Biochemist: The target is a DUF6972 family protein: MIDDDPPPGKPPTVAPAAPKGLSGRTGLSYDNKHLQKHLPDTPEAAKLLKKGDAAHVFTDEVTLRRGEAEIIARGKSTGVVRGTERYGLRFDEPVGYRIDPVTGNKLPLHDGELTLDPTTGKYHLMPRTRPAT

The starting minibinder is: DRRERRRFYRQIREIMYAAEGGDPDEQFTAEEVYQGRTLLYEARNIYRRILRLYRRAGGRKRREYRELLRYVRHLIRYLERKIRRA

The two are predicted to dock like this:
Amino acid sequence: MIDDDPPPGKPPTVAPAAPKGLSGRTGLSYDNKHLQKHLPDTPEAAKLLKKGDAAHVFTDEVTLRRGEAEIIARGKSTGVVRGTERYGLRFDEPVGYRIDPVTGNKLPLHDGELTLDPTTGKYHLMPRTRPAT
Amino acid sequence: DRRERRRFYRQIREIMYAAEGGDPDEQFTAEEVYQGRTLLYEARNIYRRILRLYRRAGGRKRREYRELLRYVRHLIRYLERKIRRA
Repeated sequence: MIDDDPPPGKPPTVAPAAPKGLSGRTGLSYDNKHLQKHLPDTPEAAKLLKKGDAAHVFTDEVTLRRGEAEIIARGKSTGVVRGTERYGLRFDEPVGYRIDPVTGNKLPLHDGELTLDPTTGKYHLMPRTRPAT
Repeated sequence: DRRERRRFYRQIREIMYAAEGGDPDEQFTAEEVYQGRTLLYEARNIYRRILRLYRRAGGRKRREYRELLRYVRHLIRYLERKIRRA
């Protein structure tokens, strides 16, 4: 096909609609108040464990930023909750791990999620134990 | 015995993994609330089964069942919070 994109204004070709993505979206920024709880050895992650919650952390911030770029580029919509959009991607290598609050056991995680508030353009990432769909 | 306790532990973990996203403050979708109510029912049933075993156990077994009860209680509280907030 010489032209990979259909011309503007053409009706959708087939139901169901193609998976939604973030590629081309502008005005996006990382919501840094949610950053530290998803990085290892932070007080924020430790607070989750003390409350009895699992901590889901990326291996390091470099891995988080690579996951951020990958999900923005090719992540797939996994749902909307009260206007908050979710996008997911499964990675070939683990991107982080789940820390069990009772045992301390670490479970490698291959799934990342980006959660976006479309009214502000603010988003954050987390590794997930279970993909959102 | 040990196989039974490992089976309980696996069941609790499977419910946790089915319920958890990645952020404890993340809200459930309507679909997740529906699944969450089913998971909560299963978690409560597991809690009651372990409680019966705990009451009859002594020594090491009793401490192990107490740990399992604590584990599933955290899961139950997690699910109740998520369903309430949805």

Structural biologist: None of these binders has been made or tested; structures and binding effects alike are predictions.

Biochemist: Is complex formation favoured or disfavoured by A18W+D23N+E26A in the binder?

Structural biologist: Disfavoured, by prediction. In the parent, loop residue D23 forms a salt bridge with target K37, and E26 with target R86 and R128. Removing both charges may cost that attraction, but bulky W18 in helix 1 could also matter, and the mutant cannot be placed reliably.

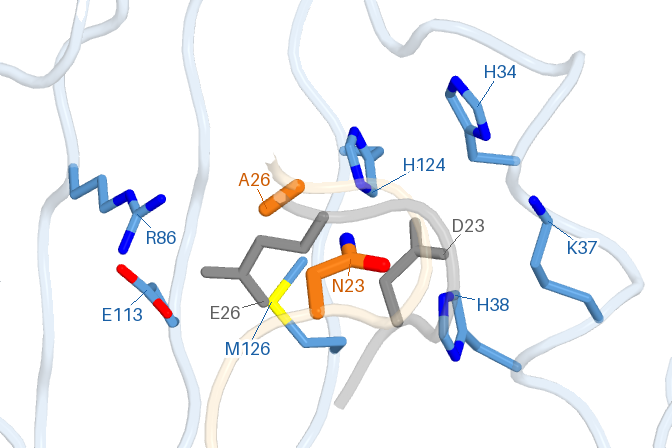
D23N+E26A near target K37, R86 and H124, with old side chains gray, new ones orange and target residues blue. Throughout, dashed lines are the polar contacts of just the one model drawn; the text counts only contacts that most of the models share.

Biochemist: After A18Q+A86G, how well does the binder bind?

Structural biologist: Far less well, the prediction says. A18 grazes target R130, and terminal A86 has a backbone hydrogen bond with target R82. With no dependable structure for the mutant, these modest contacts leave the drop unexplained.

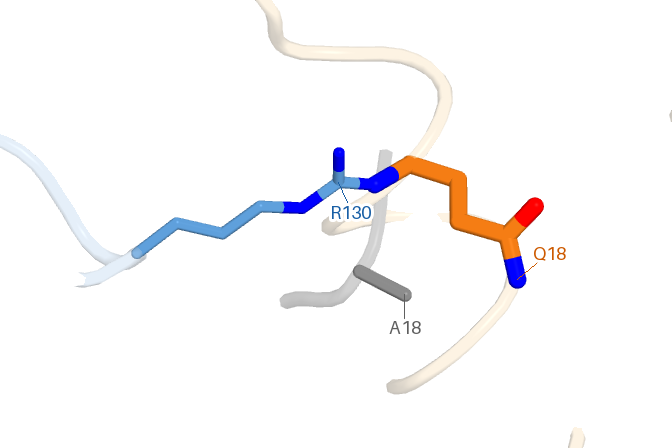
A18Q beside target R130.

Biochemist: Can G21A out-bind the parent?

Structural biologist: Yes, it is predicted to, and it becomes the parent. This loop residue trades a backbone hydrogen bond with target T129 for one with R128, which binder E20 and G22 now also bond. The binder shifts: D23 leaves target K37 and M126, while P24 moves from target L48 to M126. Alanine is less flexible than glycine and may steady this arrangement.

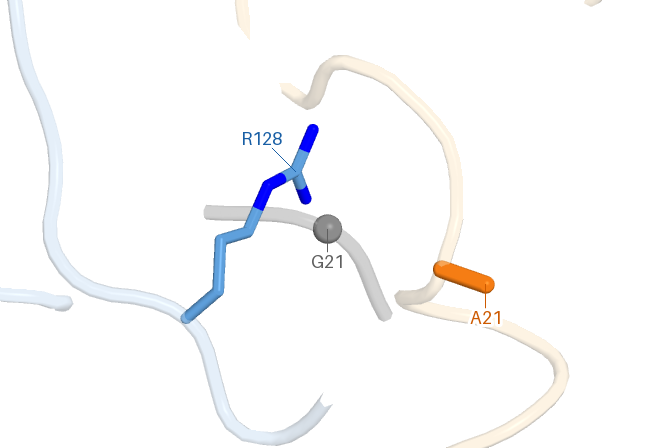
G21A beside target R128.

Biochemist: Suppose Y17E+E20N were present. Would the binder be poorer?

Structural biologist: Yes, far poorer as modelled, with no reliable placement. In helix 1, Y17 lies against target R98, L107 and T129, and E20 pairs with R98. Losing the aromatic ring and that charge pair together probably undermines this patch.

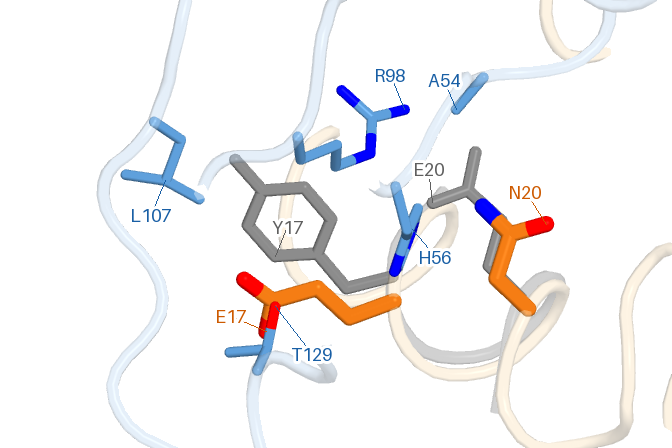
Y17E+E20N near target R98, L107 and T129.

Biochemist: Does T29R+R70E strengthen or weaken the complex?

Structural biologist: It is predicted to weaken it. Loop residue 29 still rests on target R82, but now puts like charges together, which may be costly. In helix 3, residue 70 also loses its faint contact with target V102.

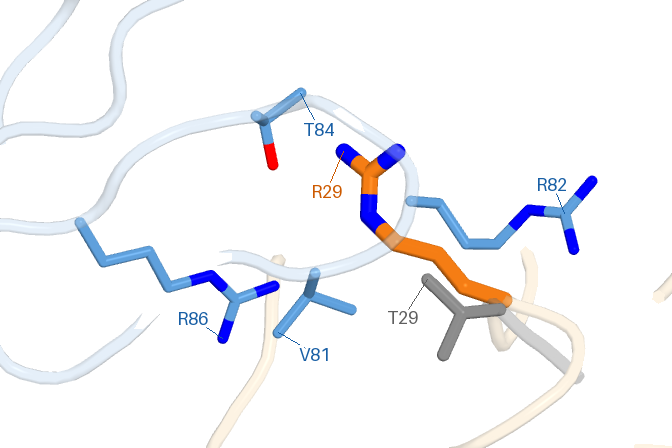
T29R near target V81, R82 and R86, with the old binder laid onto the new pose.

Biochemist: Might G22W+D25Q+H74L make this a weaker binder?

Structural biologist: Yes, a much weaker one by prediction, with no clear binding position. The parent's G22 has a backbone bond with target R128, D25 pairs with target K37 and bonds to H38, and H74 in helix 3 bonds to target G52's backbone. Added loop bulk, lost charge or the lost histidine could each be responsible.

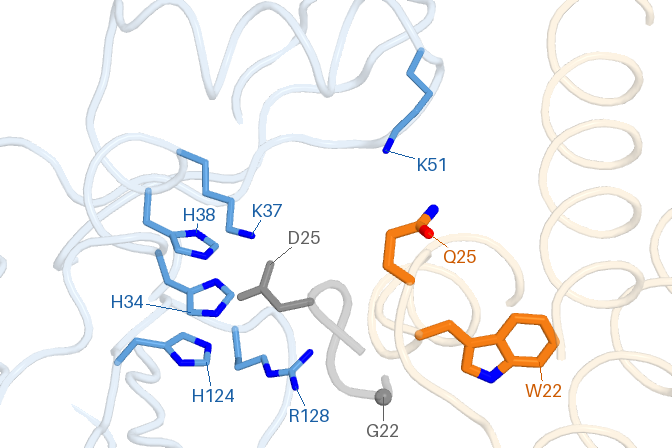
G22W+D25Q near target K37, H38 and R128, with the mutant laid onto the parent's pose.

Biochemist: Does M16T+D23N favour or disfavour the complex?

Structural biologist: It favours it in the prediction, and both changes are kept. Residue 16 in helix 1 largely withdraws from target R98. N23 hydrogen-bonds to target T115, which aspartate only brushed, and binder D25 gains packing against target M126. The neutral amide may fit better here, though neither change is isolated.

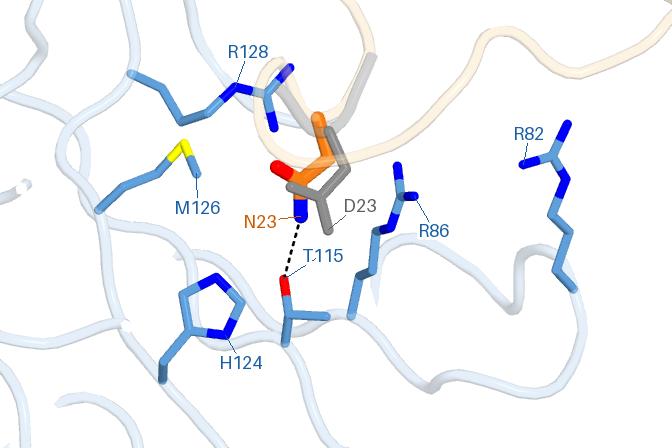
D23N near target R86, T115 and M126.

Biochemist: How well does it bind after E26N+R70Y?

Structural biologist: Less well than the parent, as computed. Y70 now leans on target V102, but residue 26 loses its salt bridge with target R86, and D25 leaves target M126. The loop's losses may outweigh the new packing.

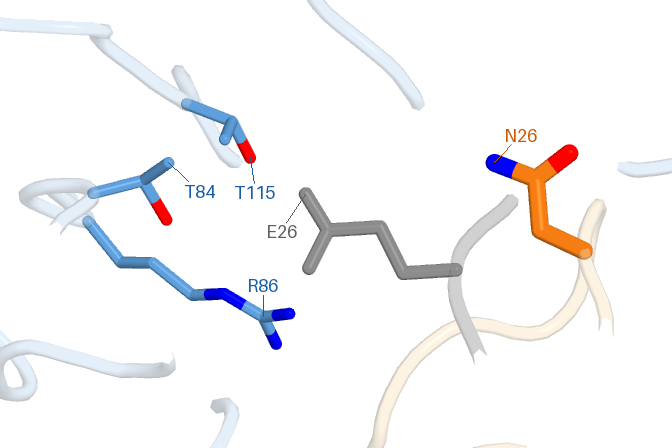
E26N near target T84, R86 and T115.

Biochemist: Can the E20D mutant out-bind the parent?

Structural biologist: No, it is predicted to fall far short. The shorter acid keeps the salt bridge with target R98 and has a backbone bond with R128, while binder Y78 gains contact with target D53. The contacts don't explain the loss.

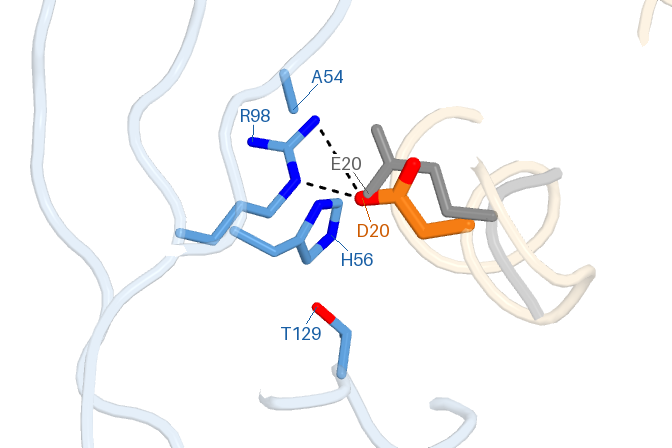
E20D near target H56, R98 and T129.

Biochemist: With Y71H+Y78F, would the binder become poorer?

Structural biologist: Yes, much poorer by prediction. In helix 3, Y71 hydrogen-bonds to target D100 and covers D100, V102 and T103; histidine keeps only V102. Binder H74 also leaves target P101. New contacts, including F78 against target D53, apparently cannot compensate.

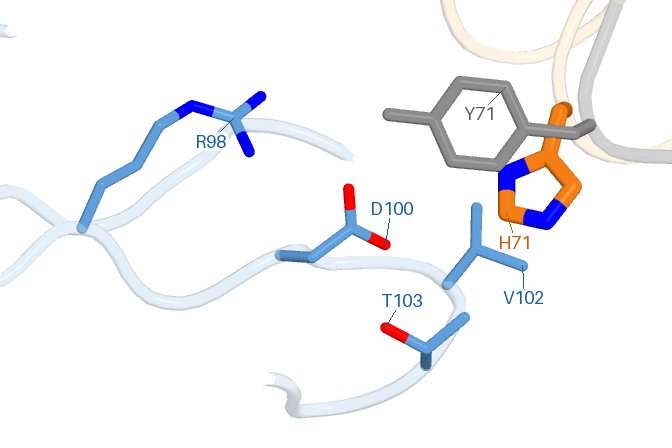
Y71H near target D100, V102 and T103.

Biochemist: Is the complex strengthened or weakened by Y17R+A18G+F28V?

Structural biologist: Greatly weakened in the prediction, and its geometry is uncertain. Arginine replaces the ring lying on target R98 and may repel that residue. Glycine, near target R130, may loosen helix 1, and valine could disturb loop residue 28's backbone bond with target R82.

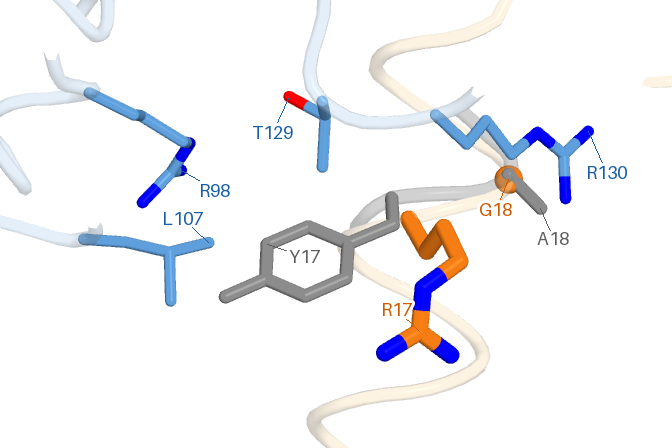
Y17R+A18G near target R98, L107 and R130, with the mutant laid onto the parent's pose.

Biochemist: Could you tell me whether Y34A+E67A makes it a weaker binder?

Structural biologist: Not weaker; it is predicted to be stronger, and becomes the parent. These positions, in helices 2 and 3, make no lasting target contact before or after, so any benefit is presumably indirect.

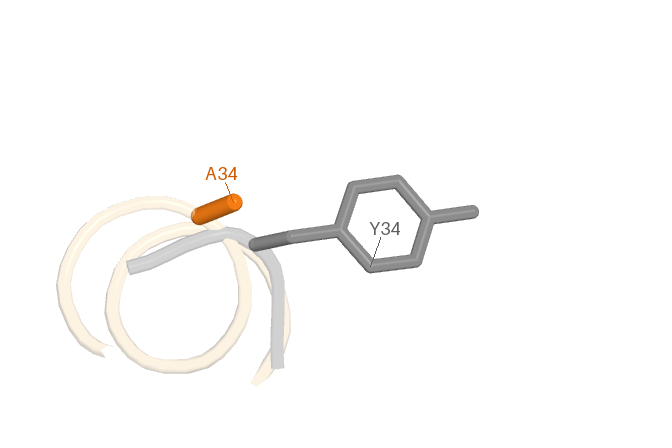
Y34A, with no target residue close enough to draw.

Biochemist: Is binding favoured or disfavoured by Y17I+D25T?

Structural biologist: Strongly disfavoured, as modelled. I17 touches target T129 and R130 but gives up R98 and L107. T25 merely skims target K37, losing aspartate's salt bridge, its hydrogen bonds to target H38 and H124, and its packing on M126. Binder N23 also loses target T115, so the damage seems spread across helix and loop.

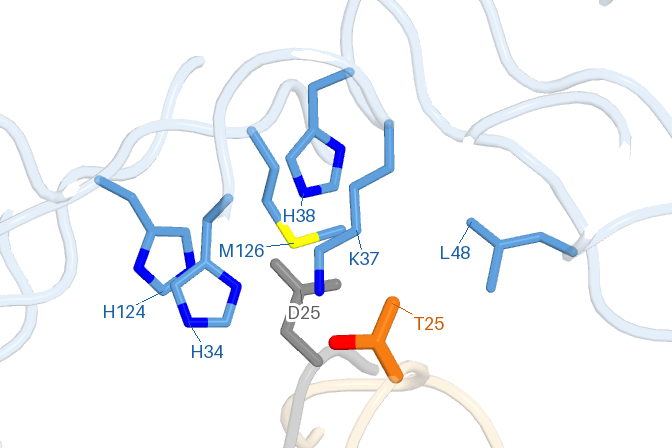
D25T near target K37, H38, H124 and M126.

Biochemist: After E14Y+D25V, how does it bind?

Structural biologist: Far less well by prediction, with no trustworthy placement. E14 in helix 1 pairs with target R130, and D25 with target K37. Neither replacement is charged, and valine's side chain cannot hydrogen-bond to the target histidines, which plausibly adds to the cost.

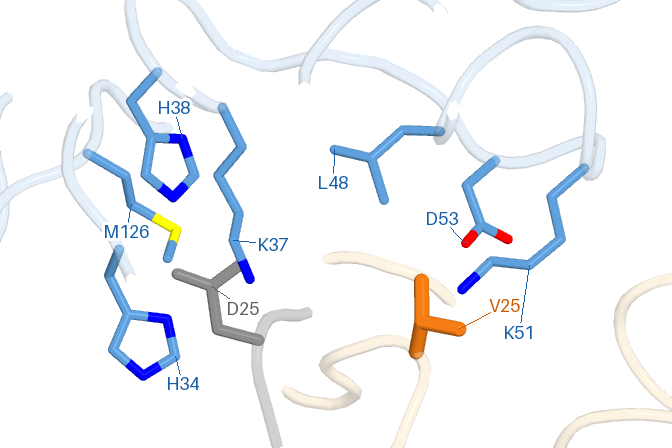
D25V near target K37, H38 and M126, with the mutant laid onto the parent's pose.

Biochemist: Can A21R+H74Y bind better than the parent?

Structural biologist: No, its predicted binding falls far short. R21 keeps the backbone bond with target R128 and adds a hydrogen bond to target T133. Y74 still meets target P101 and V102 but loses both bond and packing with G52. Tyrosine may be too large there, though R21 could share the blame.

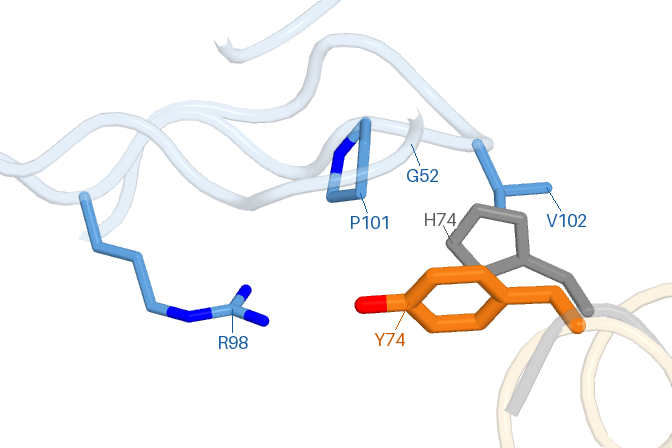
H74Y near target G52, P101 and V102.

Biochemist: Suppose it carried I15L+E20D+Q27P. Would it be a poorer binder?

Structural biologist: No, a better one by prediction, and all three changes are kept. Residue 15 in helix 1 still has no stable target contact. D20 keeps the salt bridge with target R98, packs against it, and hydrogen-bonds to target H56 and T129. P27 retains a backbone bond with target R82 and adds packing there. Binder Y9 gains a bond to target N105, while Y71 loses its bond to target D100, and G22 its bond to target R128. Since E20D fares badly alone in an earlier parent, its effect seems to depend on context, perhaps a loop stiffened by proline.

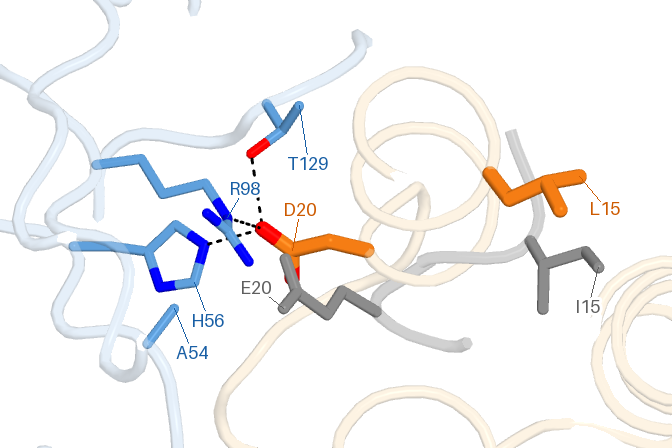
I15L+E20D, shown with target H56, R98 and T129.

Biochemist: Does Y71F strengthen or weaken the complex?

Structural biologist: It weakens the modelled complex greatly. Both rings rest on target V102 and T103, and this parent already lacks the bond to target D100. The hydroxyl seems to matter, but the contacts don't show why.

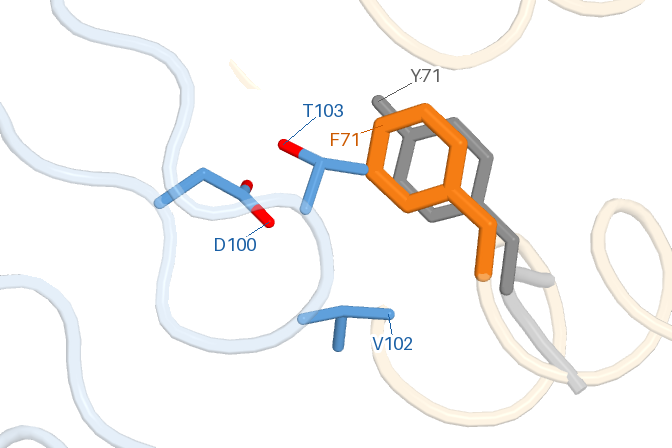
Y71F near target D100, V102 and T103.

Biochemist: I wonder whether E26N makes it a weaker binder.

Structural biologist: Yes, far weaker by prediction. E26 only grazes the target here, whereas N26 packs against target R86 and bonds to E113 and T115. However, binder A21 loses packing with target R130, N23 with target R86, and P27's backbone bond moves from target R82 to R86. That rearrangement may cost more than the new bonds repay.

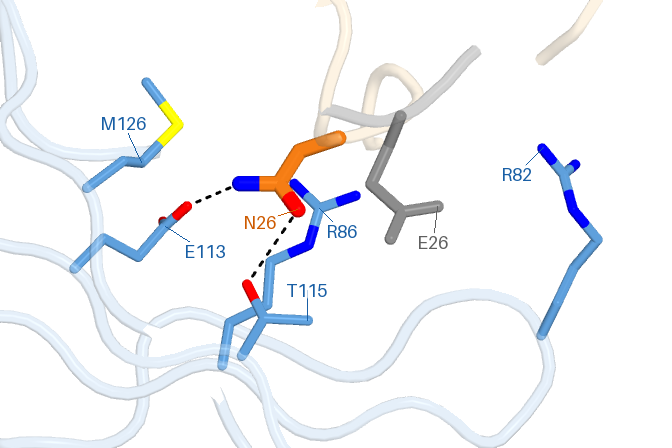
E26N near target R82, R86, E113 and T115.

Biochemist: Which design comes out best overall?

Structural biologist: The one carrying I15L+M16T+E20D+G21A+D23N+Q27P+Y34A+E67A, predicted to bind far better than the start, with a confidently modelled interface: DRRERRRFYRQIRELTYAADAGNPDEPFTAEEVAQGRTLLYEARNIYRRILRLYRRAGGRKRREYRALLRYVRHLIRYLERKIRRA

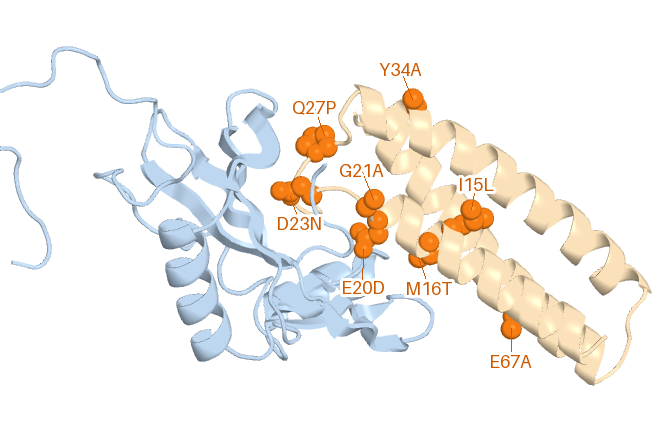
The final complex, with the target pale blue, the binder pale orange and side chains that differ from the start as orange spheres.

Biochemist: What does this target want from a binder?

Structural biologist: The predictions favour an aromatic Y17 against target R98 and L107, and an acid at 20 pairing with R98, with aspartate succeeding only alongside other changes. In the loop, they favour alanine at 21 by target R128, and aspartate at 25 for target K37, H38 and H124. N23 bonding to target E113 and T115, P24 on target H56 and M126, and P27 on target R82 complete that surface, though none is examined alone. Helix 3 supplies tyrosine at 71 over target V102 and T103, histidine at 74 for target G52, and R81 to pair with target D53.

They argue against removing the acids at binder positions 25 and 26, or replacing Y17, Y71 or H74, although much of that evidence comes from combined changes. Even a conservative swap, or one that adds contacts, can sharply lower predicted binding.